# Nanobody design against a TipAS antibiotic-recognition domain-containing protein

The target was a TipAS antibiotic-recognition domain-containing protein from Actinomycetota.

Target sequence: MKFGIHSEQYQNNYSKEEEQKFTQVFGELTSEFASKMAEGVQAGDESVQALVKQHYDFILQFWTPTKEAYKSLAMNYILPSSYRDHYEEIAKGLGKFHYDAVCIWADKNL

Starting nanobody, numbered sequentially: QVQLQESGGGLVQAGGSLRLSCAASGTTSENLLEGWYRQAPGKEREFVATILRDGLTNYADSVKGRFTISRDNAKNTVYLQMNSLKPEDTAVYYCAVLQMVGRFTLYWGQGTQVTVSS

Modelled complex:
Amino acid sequence: MKFGIHSEQYQNNYSKEEEQKFTQVFGELTSEFASKMAEGVQAGDESVQALVKQHYDFILQFWTPTKEAYKSLAMNYILPSSYRDHYEEIAKGLGKFHYDAVCIWADKNL
Amino acid sequence: QVQLQESGGGLVQAGGSLRLSCAASGTTSENLLEGWYRQAPGKEREFVATILRDGLTNYADSVKGRFTISRDNAKNTVYLQMNSLKPEDTAVYYCAVLQMVGRFTLYWGQGTQVTVSS
Repeated sequence: MKFGIHSEQYQNNYSKEEEQKFTQVFGELTSEFASKMAEGVQAGDESVQALVKQHYDFILQFWTPTKEAYKSLAMNYILPSSYRDHYEEIAKGLGKFHYDAVCIWADKNL
Repeated sequence: QVQLQESGGGLVQAGGSLRLSCAASGTTSENLLEGWYRQAPGKEREFVATILRDGLTNYADSVKGRFTISRDNAKNTVYLQMNSLKPEDTAVYYCAVLQMVGRFTLYWGQGTQVTVSS
């Protein structure tokens, strides 16, 4: 953990290595979601739900959401935003696919 | 590309109130969530409260009913209203911003000291 206790002198509480790792992990997850969607796998399928679990565990490193909060975070993938635009650049409909999968998982597990 | 500056900390007696502010500058339109964390001497940093883009709030059990997070989008400022303060709330309070547009980035402020005397 790179969070310092010398707050008045520390401008940034993350390391470049941590940032790169998190970016890579998130990119791999979104690619796997895109692959499942391209194969015609449904958002509620066991294999997609396993990907949501991995996404949730990634989020837990920063924040412990309630069911409603996790769904709200995923809403950014379908509402007008840079998040939706990024998902659409990867694959058409990916944001909605991920959002639907989150809603199913959250209802069952949170 | 986001800079965060906390203010509003200080010394207060138990039962008192403080209001922390976190002014953000830079590319704030990509903020996914904004929140407050705190760290007491010798302890790990702990979650206090978060607010999402849609305004949904979430709180640690230890502060529910006493603390309120809010946001003024016109000023790019997030607030933490702290009521009924206890000595156990003594800590450095940090604001944080998460962005996850293609790149994961977690921004932290420098922190503001809150001291609650008994």

All structures and binding outcomes here were computational predictions, and none was measured.

## 1. L32Y

With L32Y applied, predicted binding was greatly reduced. In CDR1, L32 had packed against target L73, N76 and Y83. The mutant had no reliable pose, perhaps because tyrosine was too bulky there.

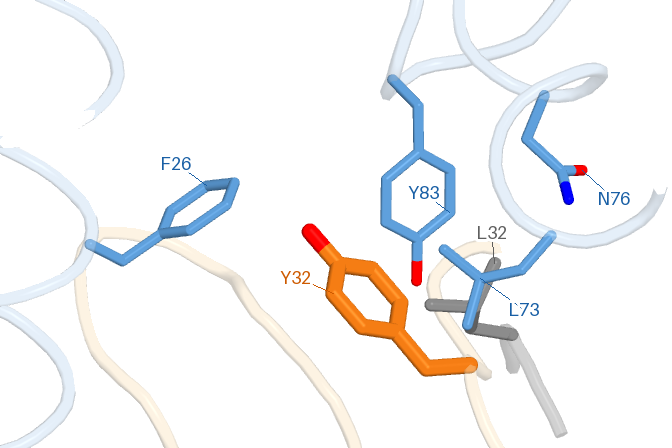
L32Y overlaid on the earlier pose near target L73, N76 and Y83, with the old side chain gray, the new orange and target residues blue. In every panel, a dashed line is a polar contact in that particular model; a bond that most other predictions lack is treated as absent in the text.

## 2. R53Q

On this prediction, R53Q made binding weaker. R53 in CDR2 had hydrogen-bonded to target N76. Glutamine can also form such bonds but is shorter and uncharged, and this complex could not be modelled confidently.

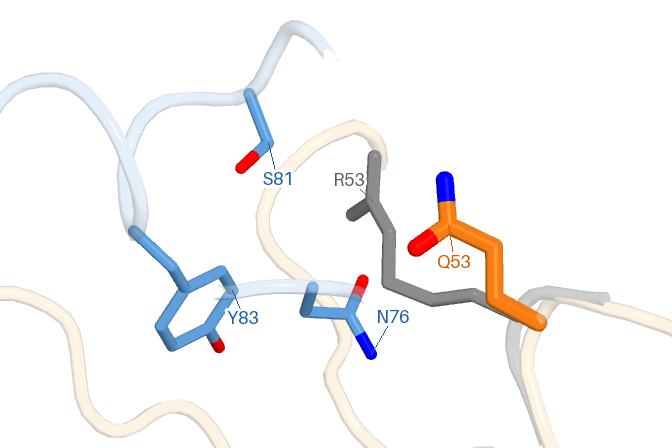
R53Q near target N76, S81 and Y83.

## 3. L52M/F104L

The computed outcome of L52M/F104L was a large loss of binding. L52 in CDR2 had touched target W63, A69 and S72, while F104 in CDR3 had sat against target F22, F58 and F62. No dependable pose emerged, and neither change could be blamed individually.

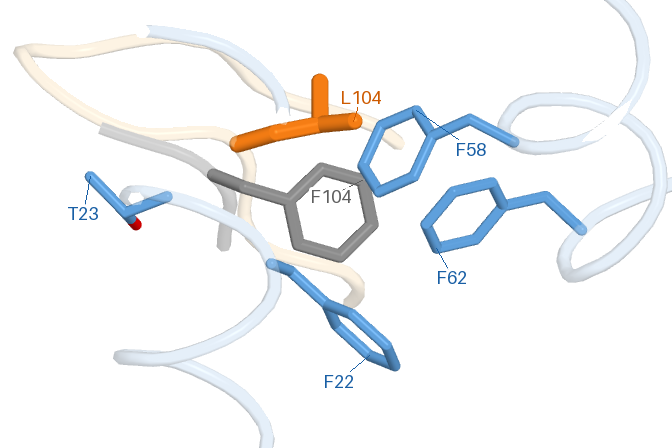
F104L near target F22, F58 and F62.

## 4. R53K

With R53K applied, modelled binding was reduced. Lysine preserved the positive charge, yet the pose became uncertain. Charge alone thus seemed insufficient to replace arginine beside target N76.

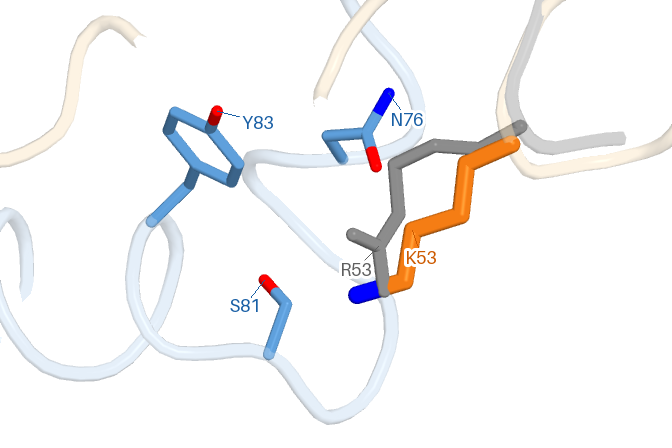
R53K near target N76, S81 and Y83.

## 5. V101L/F104V

V101L/F104V was predicted to make binding much stronger. In CDR3, the longer L101 kept target S82 and Y83 and also reached H86. V104 retained phenylalanine's contacts, including a backbone hydrogen bond to target T23, and added packing on T23 and F26. Binder L98 also gained contact with target F62.

The smaller valine may have let the loop settle into this aromatic patch, though neither change was tested alone. This mutant became the current lead.

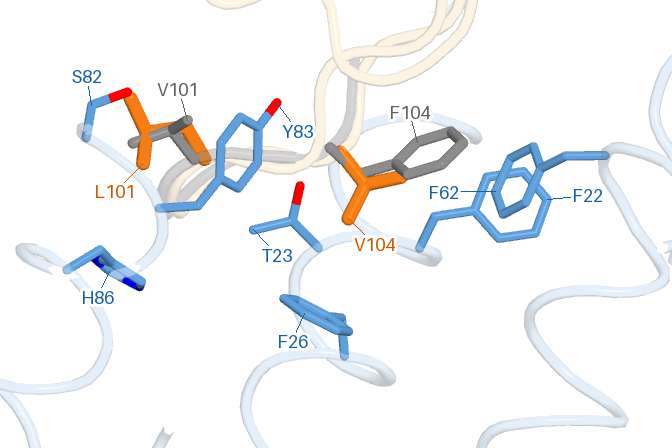
V101L/F104V near target F22, F26, F62, Y83 and H86.

## 6. R53Y/L56P

The predicted outcome of R53Y/L56P was a large loss of binding. Y53 gave up the hydrogen bond to target N76 and touched S81, while position 56 shifted from target E68 and A69 to S72. Binder D54 and N58 also lost hydrogen bonds, suggesting a distorted CDR2.

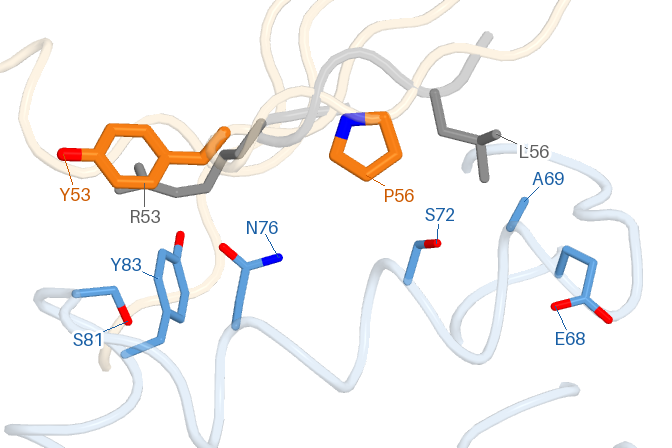
R53Y/L56P near target A69, S72, N76 and S81.

## 7. L98Y

With L98Y applied, expected binding fell sharply. L98 in CDR3 had rested on target F62, and its replacement gave no trustworthy pose. A larger ring with a polar tip may not have fitted there.

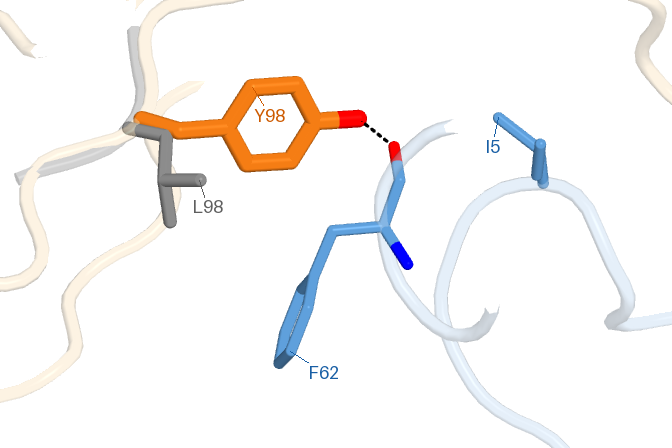
L98Y near target I5 and F62.

## 8. Y107L

On this prediction, Y107L weakened binding. This CDR3 position switched from target Y14 to N13, and binder T105 also lost Y14. The aromatic ring probably helped hold that target loop against CDR3.

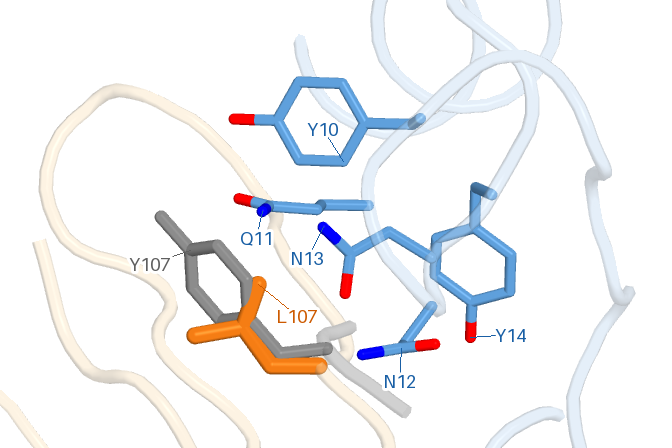
Y107L near target N13 and Y14.

## 9. E30N/V104S

The modelled outcome of E30N/V104S was a steep drop in binding, with no reliable pose. The backbone of E30 in CDR1 had hydrogen-bonded to target Y83. Small, polar serine plausibly suited the phenylalanines around V104 poorly, but the two effects were not separated.

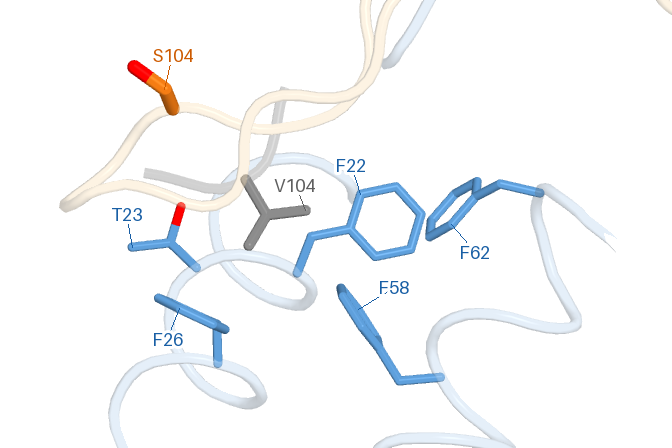
V104S near target F22, F26, F58 and F62.

## 10. R53Y

With R53Y applied alone, predicted binding was reduced. Tyrosine lay against target N76 without arginine's hydrogen bond, and binder N58 lost its bonds to target W63 and T66. The loss was smaller than in mutant 6, suggesting that proline had added damage there.

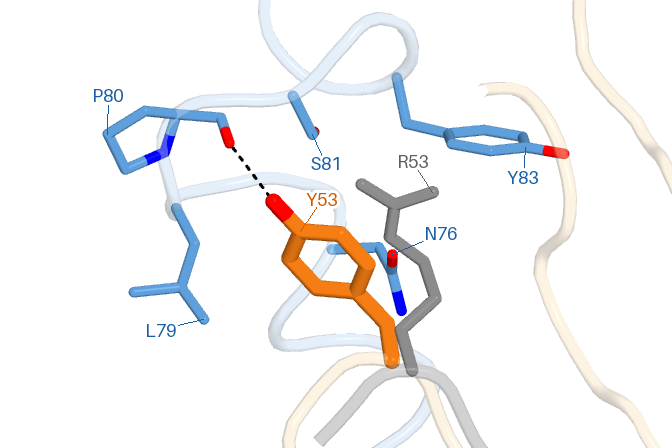
R53Y near target N76, S81 and Y83.

## 11. L56H

L56H was predicted to leave binding about the same. Histidine kept leucine's contacts with target E68 and A69, reached S72 and hydrogen-bonded to the A69 backbone. These extra contacts brought no clear benefit, and the current lead kept leucine.

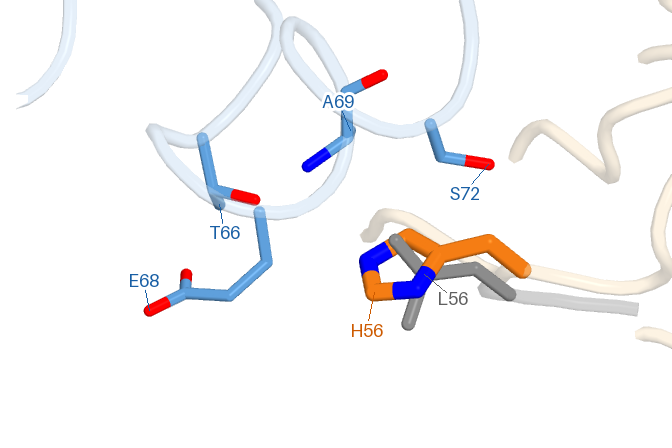
L56H near target E68, A69 and S72.

## 12. E30G

The computed outcome of E30G was a loss of binding. The backbone hydrogen bond to target Y83 survived, while contacts elsewhere came and went, giving no clear explanation. Glycine may have made CDR1 too flexible.

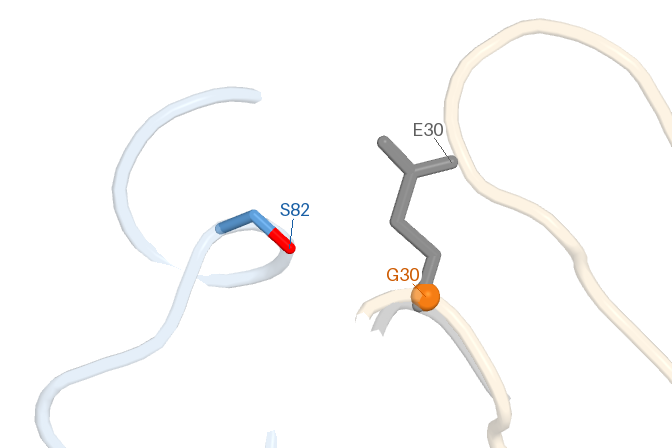
E30G near target S82.

## 13. L52F/V104T

With L52F/V104T applied, modelled binding was greatly reduced. F52 added target L73, but binder T50 and N58 lost contacts with target W63. T104, shaped like valine but more polar, no longer packed on target T23 or F26. Crowding in CDR2 or a hydroxyl among aromatic rings could have been responsible.

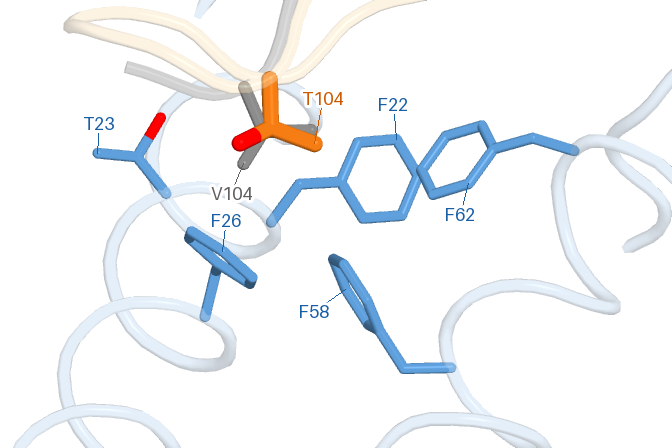
V104T near target F22, T23 and F26.

## 14. L101Y/G102V

On this prediction, L101Y/G102V made binding weaker. Y101 touched the same target residues as leucine, and position 102 remained at the fringe, grazing target T23. Binder N58 lost its bonds to target W63 and T66, so the added CDR3 bulk may have shifted the pose.

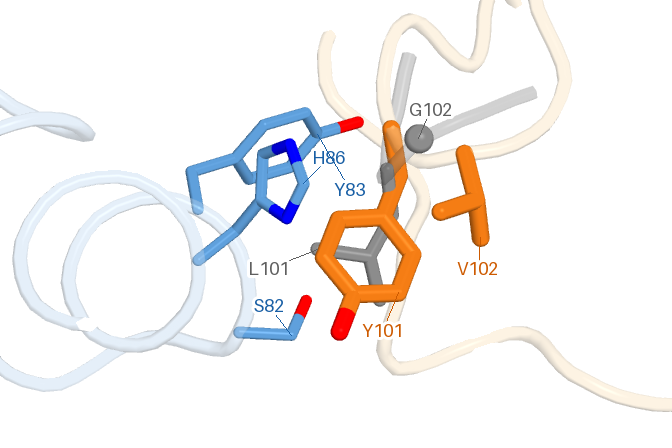
L101Y/G102V near target S82, Y83 and H86.

## 15. N58D

The predicted outcome of N58D was a large gain in binding. In CDR2, aspartate kept asparagine's hydrogen bonds to target W63 and the T66 backbone, though not its packing on W63. Elsewhere, binder V2, L33 and E44 gained contacts with target N13, L73 and H6, respectively.

The local contacts did not fully explain the gain, but a charged carboxylate may have accepted those hydrogen bonds more strongly than an amide. This mutant became the current lead.

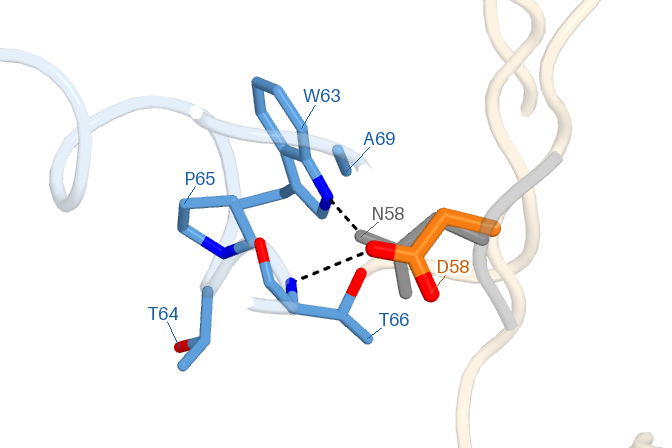
N58D near target W63, T64 and T66.

## 16. R53N/V104M

With R53N/V104M applied, expected binding was much reduced. N53 still hydrogen-bonded to target N76 but lost arginine's packing on Y83, suggesting that reach mattered too. The longer M104 kept target F22 but lost its packing on T23, F26 and F58. Either change could have contributed.

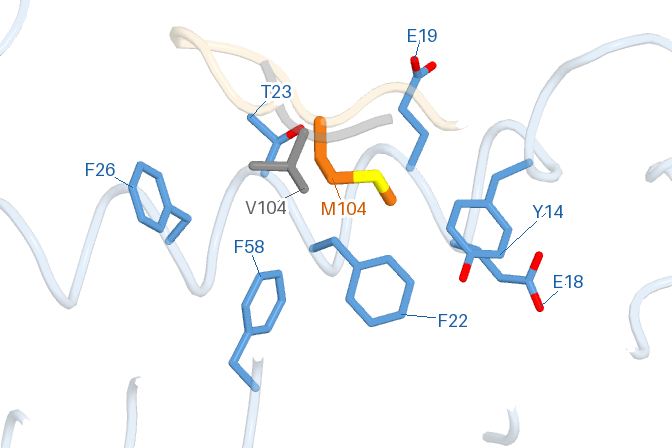
V104M near target F22, T23, F26 and F58.

## 17. L32Q/L98I

L32Q/L98I was predicted to make binding much weaker. Q32 gained hydrogen bonds to target Y77 and Y83 but lost packing on N76, while I98 still touched target F62. Binder V2, Y37 and E44 lost contacts near the target's N-terminus. The new bonds apparently did not compensate, though the responsible change was unclear.

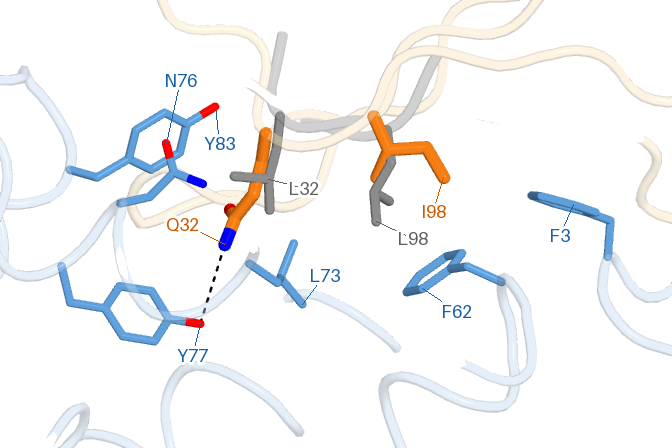
L32Q/L98I near target F62, N76, Y77 and Y83.

## 18. Y107V

The computed outcome of Y107V was a large loss of binding. Valine left target Y14 and only brushed N12 and N13. Binder L106 picked up Y14, but T105 lost it. As with leucine, an aliphatic side chain seemed a poor substitute for the ring.

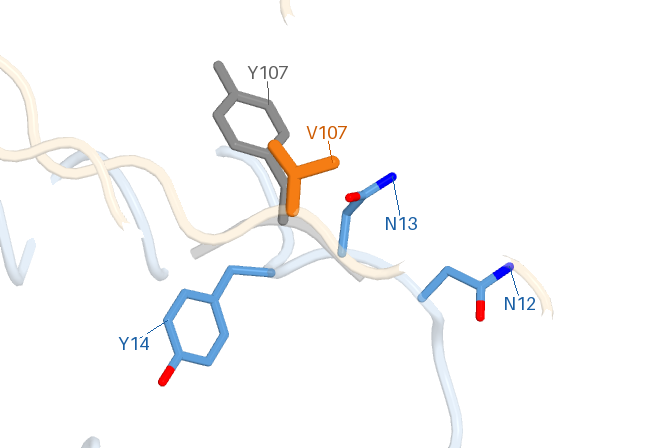
Y107V near target N12, N13 and Y14.

## Best design and target preferences

The best design was mutant 15, carrying N58D/V101L/F104V. Its interface was modelled confidently, and its predicted binding was much stronger than the starting nanobody's.

Final sequence: QVQLQESGGGLVQAGGSLRLSCAASGTTSENLLEGWYRQAPGKEREFVATILRDGLTDYADSVKGRFTISRDNAKNTVYLQMNSLKPEDTAVYYCAVLQMLGRVTLYWGQGTQVTVSS

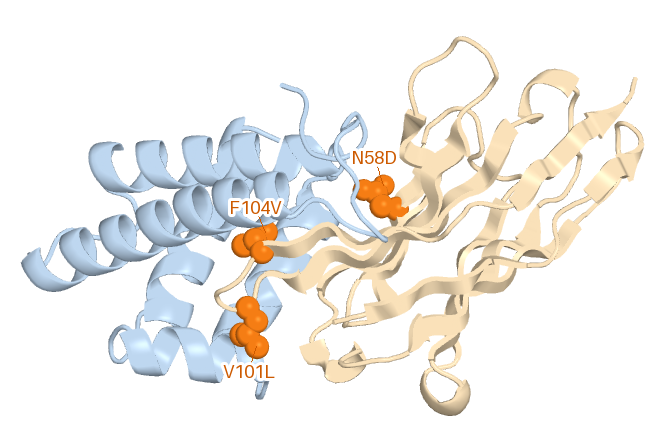
The final complex, with the target pale blue, the binder pale orange and changed side chains as orange spheres.

The predictions favored a hydrophobic CDR3, with L98 on target F62, M100 and V104 against target F26 and F58, and L101 reaching target H86. Valine at 104 gained only alongside L101, and every other replacement there came in a losing pair. Position 107 preferred its aromatic ring against target Y14.

In the other loops, the models favored binder L32 against target L73 and Y83, the long R53 at target N76, and an acidic D58 bonded to target W63 and T66. Binder position 56 tolerated histidine.

The predictions argued against tyrosine at binder positions 32 and 98, glycine at 30, replacing R53, and aliphatic residues at 107. On evidence from paired changes only, they also discouraged proline at 56, replacing L52, and polar or long side chains at 104.